The starting design is an 86-residue minibinder that lays its second and third helices against a bacterial Hpt domain-containing protein.

Target: MSSEIIDLDILNELKEIMEDDFDELIETFIDDGQKQVDDLRVAIDASIAPDIRRIAHTLKGSSANLGANALSETCKVLEHDAAEDNLSDANNQYEKIKNAYEAVKASLAENF

Starting design: MEYDEFGEAIDELAEKYSSSDSDSPLDAFEFIGGIVRIIIEMKKYLAKVKDEDESKELYKELKEEAKEILKEKFRKIQPKRKKEEE

Structure prediction before any mutation:
Amino acid sequence: MSSEIIDLDILNELKEIMEDDFDELIETFIDDGQKQVDDLRVAIDASIAPDIRRIAHTLKGSSANLGANALSETCKVLEHDAAEDNLSDANNQYEKIKNAYEAVKASLAENF
Amino acid sequence: MEYDEFGEAIDELAEKYSSSDSDSPLDAFEFIGGIVRIIIEMKKYLAKVKDEDESKELYKELKEEAKEILKEKFRKIQPKRKKEEE
């Protein structure tokens, strides 16, 4: 039902493989993701398109690899816009990314 | 596809990401994602073999190998936090 927020098949397989280390992996993703969201706010406030692109790219990749597909798609939009030096919608895209990240965090806490 | 090719794929991926030059969180998540996808494909392959006991044992062995490799790589992505000295 919430598979677009997180892909439970991927995360359940990770839990089987990682066993005792799974909780630490999730904590690392959350800590890294929070840092990227915070850095994105700073980069947008400074209007530094290369930094916005780089940060969005990083969060896109991290979230895709853990099955957080909705978050990855929202990052992809901002990454593309920043690559075109189009920051006119950056604040709106940041809010979408932040909301998607918070949804991932909530879903992880609810399911794990 | 042969089941020993899954073990080779895991080993090849581990070597690709074993360098300390790739300690970034993104590289670690790429490695983790790659391993999980290999395991999912292995489960699909093994579901088609007739010897369920052999398939379970093989899956268990490859999962243990993947766990050991992931554990080692995961420890490496935290070298910035290993500066505790006595």

The binder's Phe29, Ile32, Val36, Leu70 and Phe74 cover a hydrophobic patch that includes target Leu14, Met18, Leu25 and Leu66. Beside it, binder Lys43 and Lys67 form salt bridges with target Glu13 and Glu19.

All structures and binding outcomes here are computational estimates, and none has been measured. Each round makes swaps in the baseline, the best binder so far.

## Round 1

What does Phe74→Leu do in helix 3?

Prediction: It is expected to help greatly and becomes the baseline. Leucine keeps the ring's contacts with target Glu24 and Leu25 but trades Thr28 for Met18, suggesting that a smaller aliphatic side chain fits this patch better.

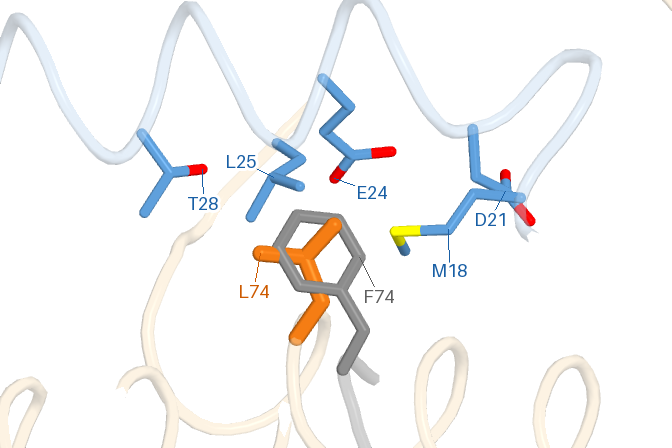
Phe74→Leu near target Met18, Glu24 and Leu25, with the old side chain gray, the new orange and target residues blue. Each close-up shows one of several predicted models, with close polar atoms joined by dashes; a bond that most other predictions lack is treated as absent in the text.

## Round 2

How does Ile40→Leu/Leu58→Thr/Ile77→Val fare?

Prediction: It is far inferior by the score. Ile40 had rested on target Ile10 and Glu13, and Ile77 on target Thr28, while Leu58 had no steady partner. The variant cannot be placed reliably, leaving the cause unclear.

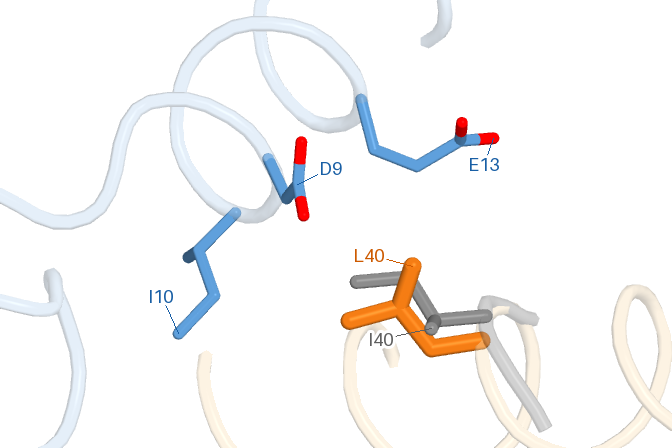
Ile40→Leu near target Asp9, Ile10 and Glu13.

## Round 3

What about Ile32→Leu/Gly33→Asp/Lys43→Tyr in helix 2?

Prediction: These swaps are expected to hurt badly, and no dependable pose emerges. Tyrosine cannot replace lysine's salt bridges to target Glu13 and Glu16. The other swaps might disturb packing on target Leu14 and Leu25 or crowd Asn65.

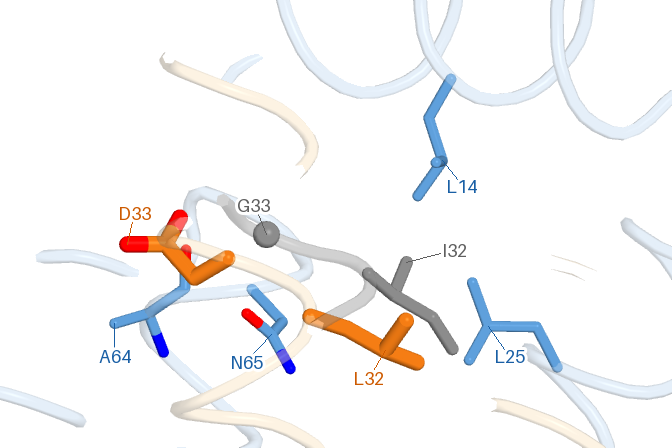
Ile32→Leu/Gly33→Asp near target Leu14, Leu25 and Asn65.

## Round 4

What follows from Leu70→Trp in helix 3?

Prediction: The variant is far inferior by the score, and its placement is uncertain. Leucine had nestled against target Met18, where tryptophan is probably too bulky.

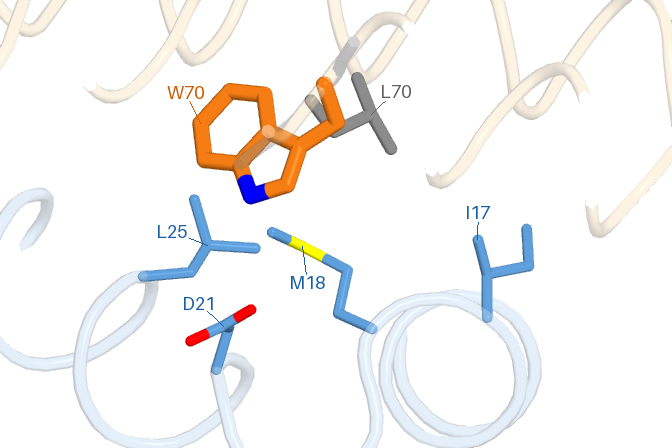
Leu70→Trp, laid onto the earlier pose, near target Ile17, Met18 and Leu25.

## Round 5

How does Leu26→Gln/Phe31→Leu/Ile40→Leu in helix 2 compare?

Prediction: It is superior by the score and carries forward. Gln26 keeps target Thr58 but leaves Gly61, Leu31 stays off the interface, and Leu40 retains target Ile10 and Glu13. Binder Val36 and Gln78 gain packing on target Ile10 and Glu24, though no single swap can be credited.

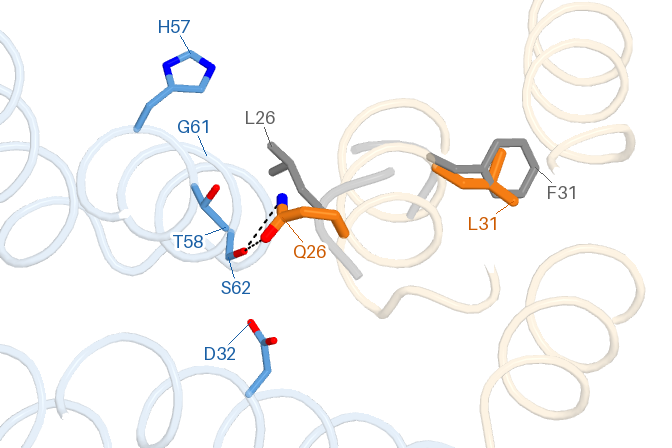
Leu26→Gln/Phe31→Leu with target Thr58 and Gly61.

## Round 6

What comes of Glu30→Asp/Lys67→Arg/Ile77→Asn?

Prediction: The set is expected to hurt. Arg67 adds bonds to target Glu16, Asp30 still grazes target Asn65, and Asn77 loses a faint contact. The binder shifts, however, and its Phe29 leaves target Leu25 and Leu66, which may outweigh the gains.

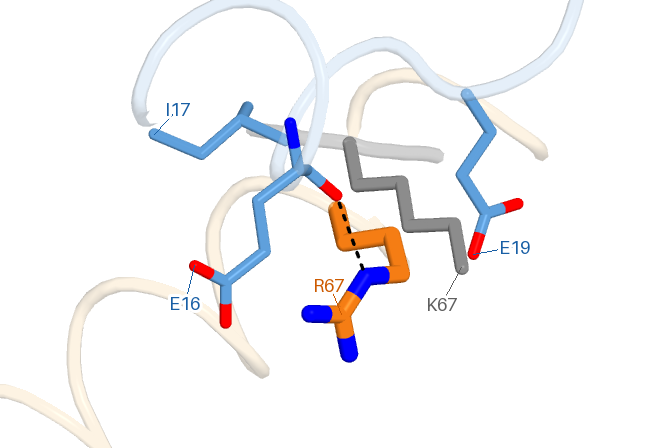
Lys67→Arg near target Glu16 and Glu19, with the old binder laid onto the new pose.

## Round 7

What is the effect of Pro25→Val/Ile32→Val/Gln78→Lys?

Prediction: It is expected to help, and all three swaps join the baseline. Val25 adds packing on target Thr28, while Val32 keeps target Leu14 and Leu25. In the loop after helix 3, Lys78 exchanges hydrogen bonds for a salt bridge to target Glu24, plausibly suiting this acidic surface.

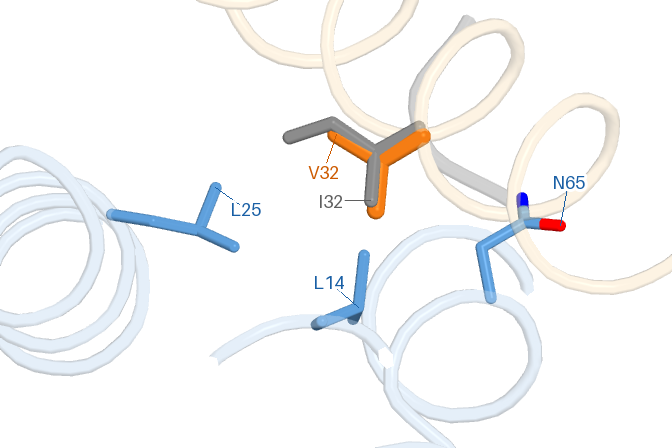
Ile32→Val near target Leu14 and Leu25.

## Round 8

Where does Lys63→Ser/Leu74→Arg/Lys78→Ile lead?

Prediction: The result is far inferior by the score. Removing the lysines costs salt bridges to target Glu16 and Glu24. Arg74 pairs with target Asp21 but abandons Met18 and Leu25, apparently a poor trade.

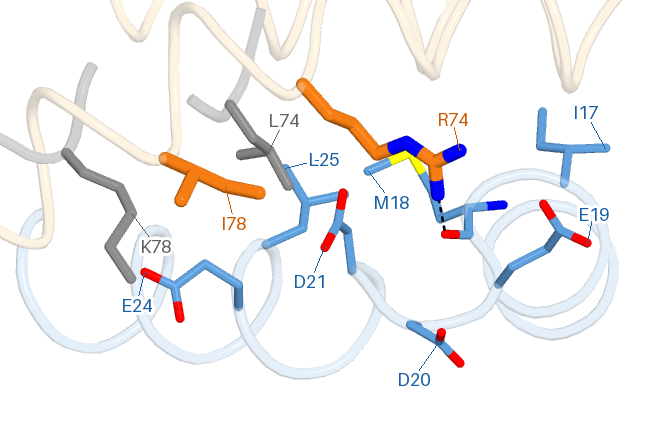
Leu74→Arg/Lys78→Ile near target Met18, Asp21 and Glu24.

## Round 9

How does Phe29→Tyr/Arg81→Leu/Glu84→Pro fare?

Prediction: It is expected to hurt considerably. Tyr29 keeps most of the ring's packing and hydrogen-bonds to target Asp32 and the backbone of target Phe29, but burying a hydroxyl may be costly. Leu81 forfeits a salt bridge to target Asp31, and binder position 84 remains unengaged.

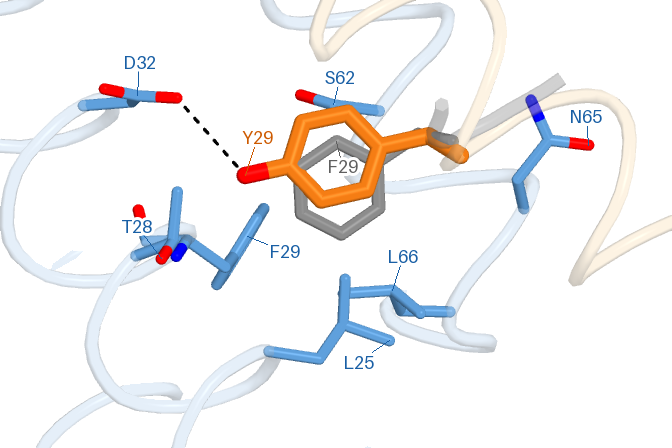
Phe29→Tyr near target Phe29, Asp32 and Leu66.

## Round 10

What about Phe29→Asp/Tyr59→Phe/Glu84→Ser?

Prediction: By the score, it is far inferior. The pose moves, and Asp29 replaces all the ring's packing with a backbone hydrogen bond to target Asn65. A charge probably suits that hydrophobic site poorly. Phe59 also loses the hydrogen bond to target Glu13, while Ser84 has no steady partner.

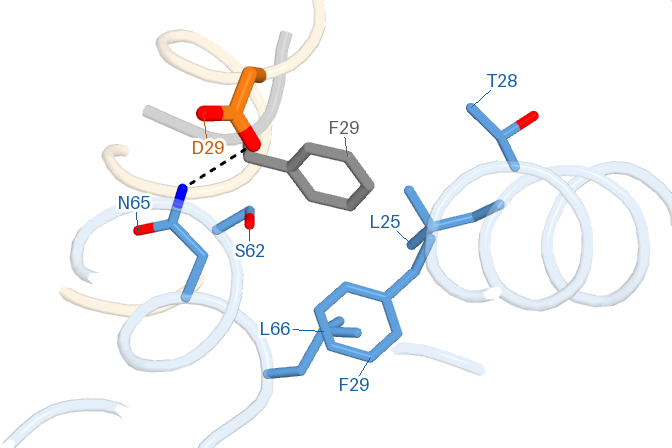
Phe29→Asp near target Leu25, Asn65 and Leu66.

## Round 11

What does Glu30→Gln/Val32→Phe/Arg81→Tyr do?

Prediction: It is about level by the score, so the baseline stays. Phe32 keeps target Leu25 but not Leu14, and the hydrogen bond to target Asn65 and salt bridge to Asp31 disappear. These losses do not explain the tie.

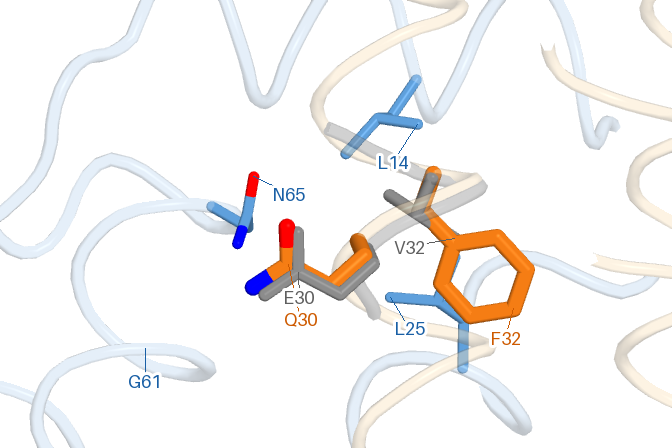
Val32→Phe/Glu30→Gln near target Leu14, Leu25 and Asn65.

## Round 12

How does Val32→Leu/Leu40→Ala/Arg81→Gln compare?

Prediction: The combination is expected to hurt greatly. Leu32 keeps valine's partners, but Ala40 seems too short to reach target Ile10 and Glu13, and binder Val36 loses both as well. Gln81 gives up the bridge to target Asp31.

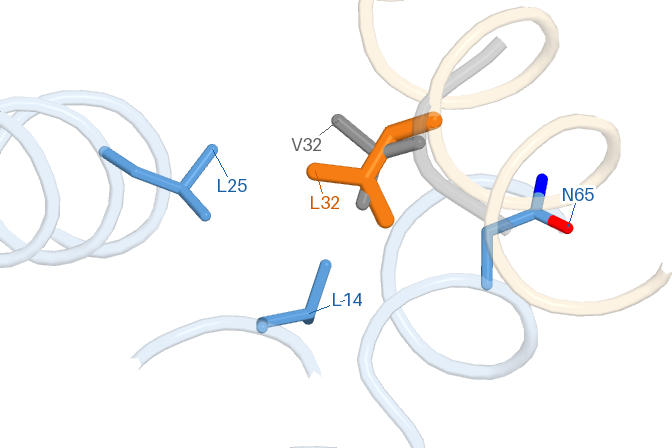
Val32→Leu near target Leu14 and Leu25.

## Round 13

What does Arg81→Leu do alone?

Prediction: It is inferior by the score. This loop residue exchanges its salt bridge to target Asp31 for packing on Thr28, suggesting that the charge pair is worth more.

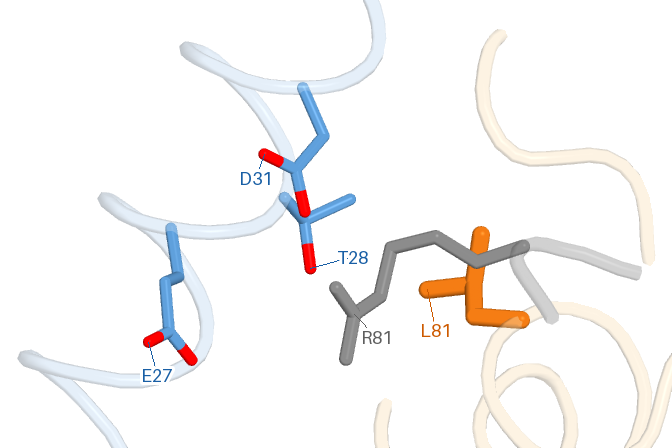
Arg81→Leu near target Thr28 and Asp31.

## Round 14

What comes of Glu30→Leu/Val32→Trp/Arg81→Lys?

Prediction: These swaps are expected to hurt. Leu30 cannot keep glutamate's hydrogen bond to target Asn65, and Trp32 loses target Leu14. Although still positive, Lys81 does not hold target Asp31, perhaps for lack of reach.

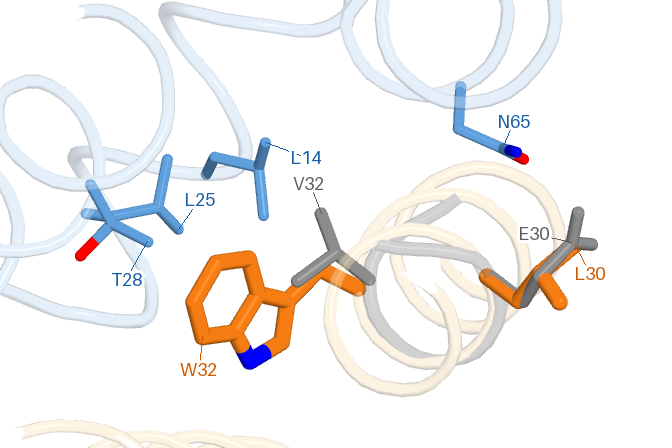
Val32→Trp/Glu30→Leu near target Leu14, Leu25 and Asn65.

## Round 15

Where does Phe29→Leu/Lys67→Arg/Arg81→Leu lead?

Prediction: Little change is expected, and the baseline stands. Of the ring's partners, Leu29 keeps only target Ser62. Arg67 preserves the bridge to target Glu19, while Leu81 loses that to target Asp31. A new hydrogen bond from binder Gln26 to target Asp32 may partly compensate.

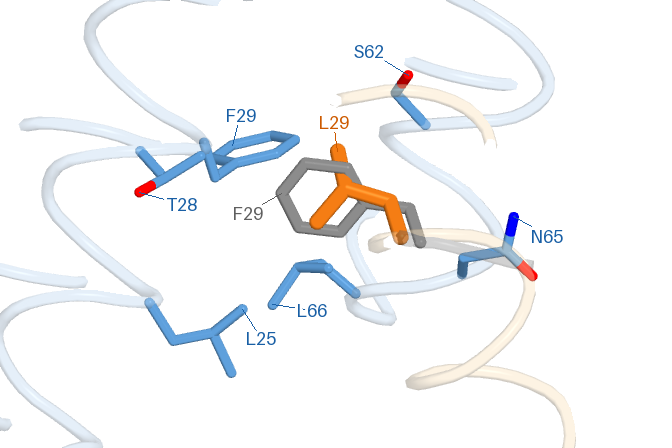
Phe29→Leu near target Phe29, Ser62 and Leu66.

## Round 16

How does Phe29→Gln/Leu74→Ile/Lys78→Ser fare?

Prediction: It is far inferior by the score. Gln29 hydrogen-bonds to target Ser62 but leaves Leu25, Thr28 and Leu66, and Ile74 retains only target Leu25. Ser78 reduces the salt bridge with target Glu24 to a hydrogen bond. Thinner hydrophobic packing likely contributes.

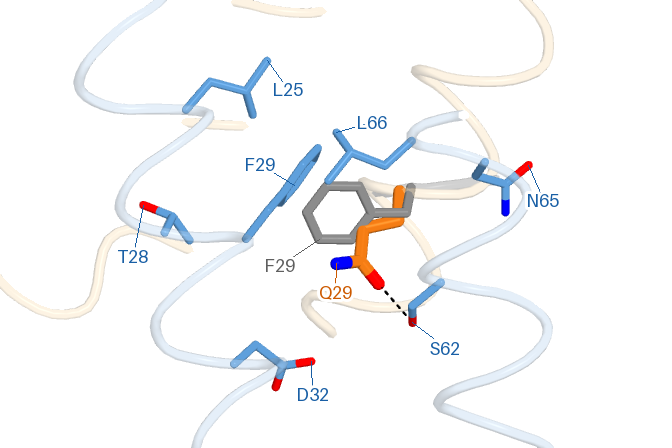
Phe29→Gln near target Leu25, Ser62 and Leu66.

## Round 17

What follows from Arg37→Ala/Leu74→Phe/Glu84→Asp?

Prediction: The set is expected to hurt. Ala37 loses light contact with target Ala64 and Asn65, and Asp84 stays unengaged. The restored Phe74 trades target Glu24 for Thr28, while binder Val32 leaves target Leu25, consistent with the earlier preference for Leu74.

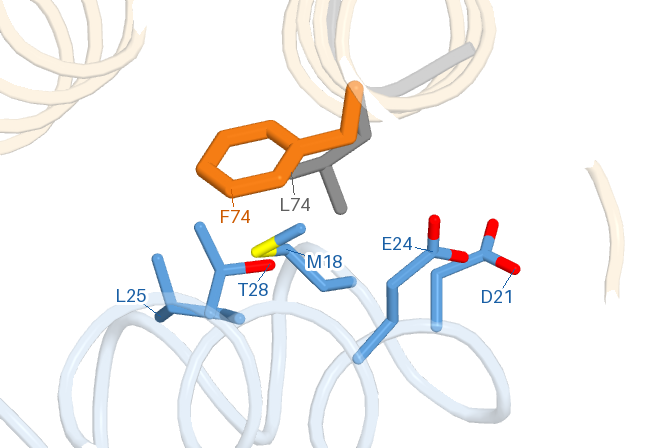
Leu74→Phe near target Met18, Leu25 and Thr28.

## Round 18

And Arg37→Gly/Leu74→Tyr/Glu84→Arg?

Prediction: This variant is inferior by the score. Tyr74 meets target Asp21 instead of Glu24, and binder Leu70 slips from target Met18 to Ile17. Gly37 loses arginine's light contacts and may loosen helix 2, while Arg84 finds no steady partner.

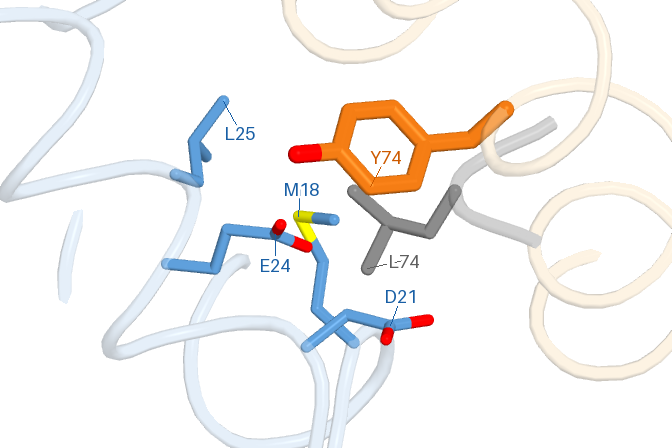
Leu74→Tyr near target Met18 and Asp21, with the old binder laid onto the new pose.

## Round 19

What is the effect of Leu62→Met/Lys71→Arg/Glu84→Trp?

Prediction: It is expected to help and becomes the baseline. Where Lys71 in helix 3 only brushed target Asp21, arginine packs against it and forms a salt bridge. Met62 and Trp84 make no lasting target contact, so the bridge is a plausible cause, though it is not tested alone.

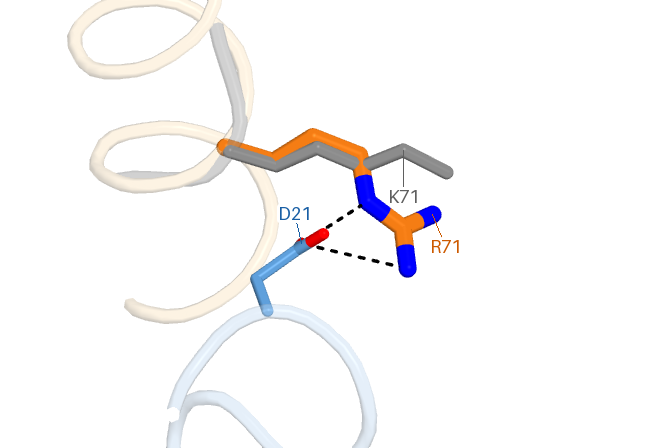
Lys71→Arg beside target Asp21.

## What does this target want from a binder?

The best design comes from round 19. It is far superior to the start by the score and has a confidently predicted interface.

Final design: MEYDEFGEAIDELAEKYSSSDSDSVQDAFELVGGIVRIILEMKKYLAKVKDEDESKELYKEMKEEAKEILREKLRKIKPKRKKWEE

It carries Pro25→Val/Leu26→Gln/Phe31→Leu/Ile32→Val/Ile40→Leu/Leu62→Met/Lys71→Arg/Phe74→Leu/Gln78→Lys/Glu84→Trp.

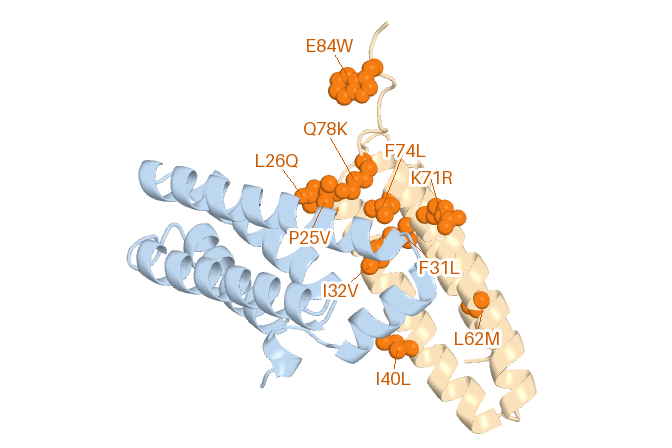
The final complex, with the target pale blue, the binder pale orange and changed side chains as orange spheres.

The predictions favor a hydrophobic center with closely fitted side chains. On binder helix 2, Phe29 sits against target Leu25, Phe29 and Leu66, while Val32, Val36 and Leu40 cover the stretch from target Leu25 through Leu14 to Ile10. On helix 3, Leu70 and Leu74 meet target Met18, and single swaps support leucine over an aromatic ring at both.

Around that center, they favor positive side chains facing the target's acids. Binder Lys43, Lys63, Lys67 and Arg71 pair with target Glu13, Glu16, Glu19 and Asp21, respectively. Binder Arg81 also appears worth keeping, although its bridge is not among the final contacts.

The predictions argue against large rings at binder positions 70 and 74. Less certainly, because these swaps come in groups, they also disfavor polar side chains at 29, alanine at 40 and removal of the bordering lysines. A new polar contact seldom appears to repay lost hydrophobic packing.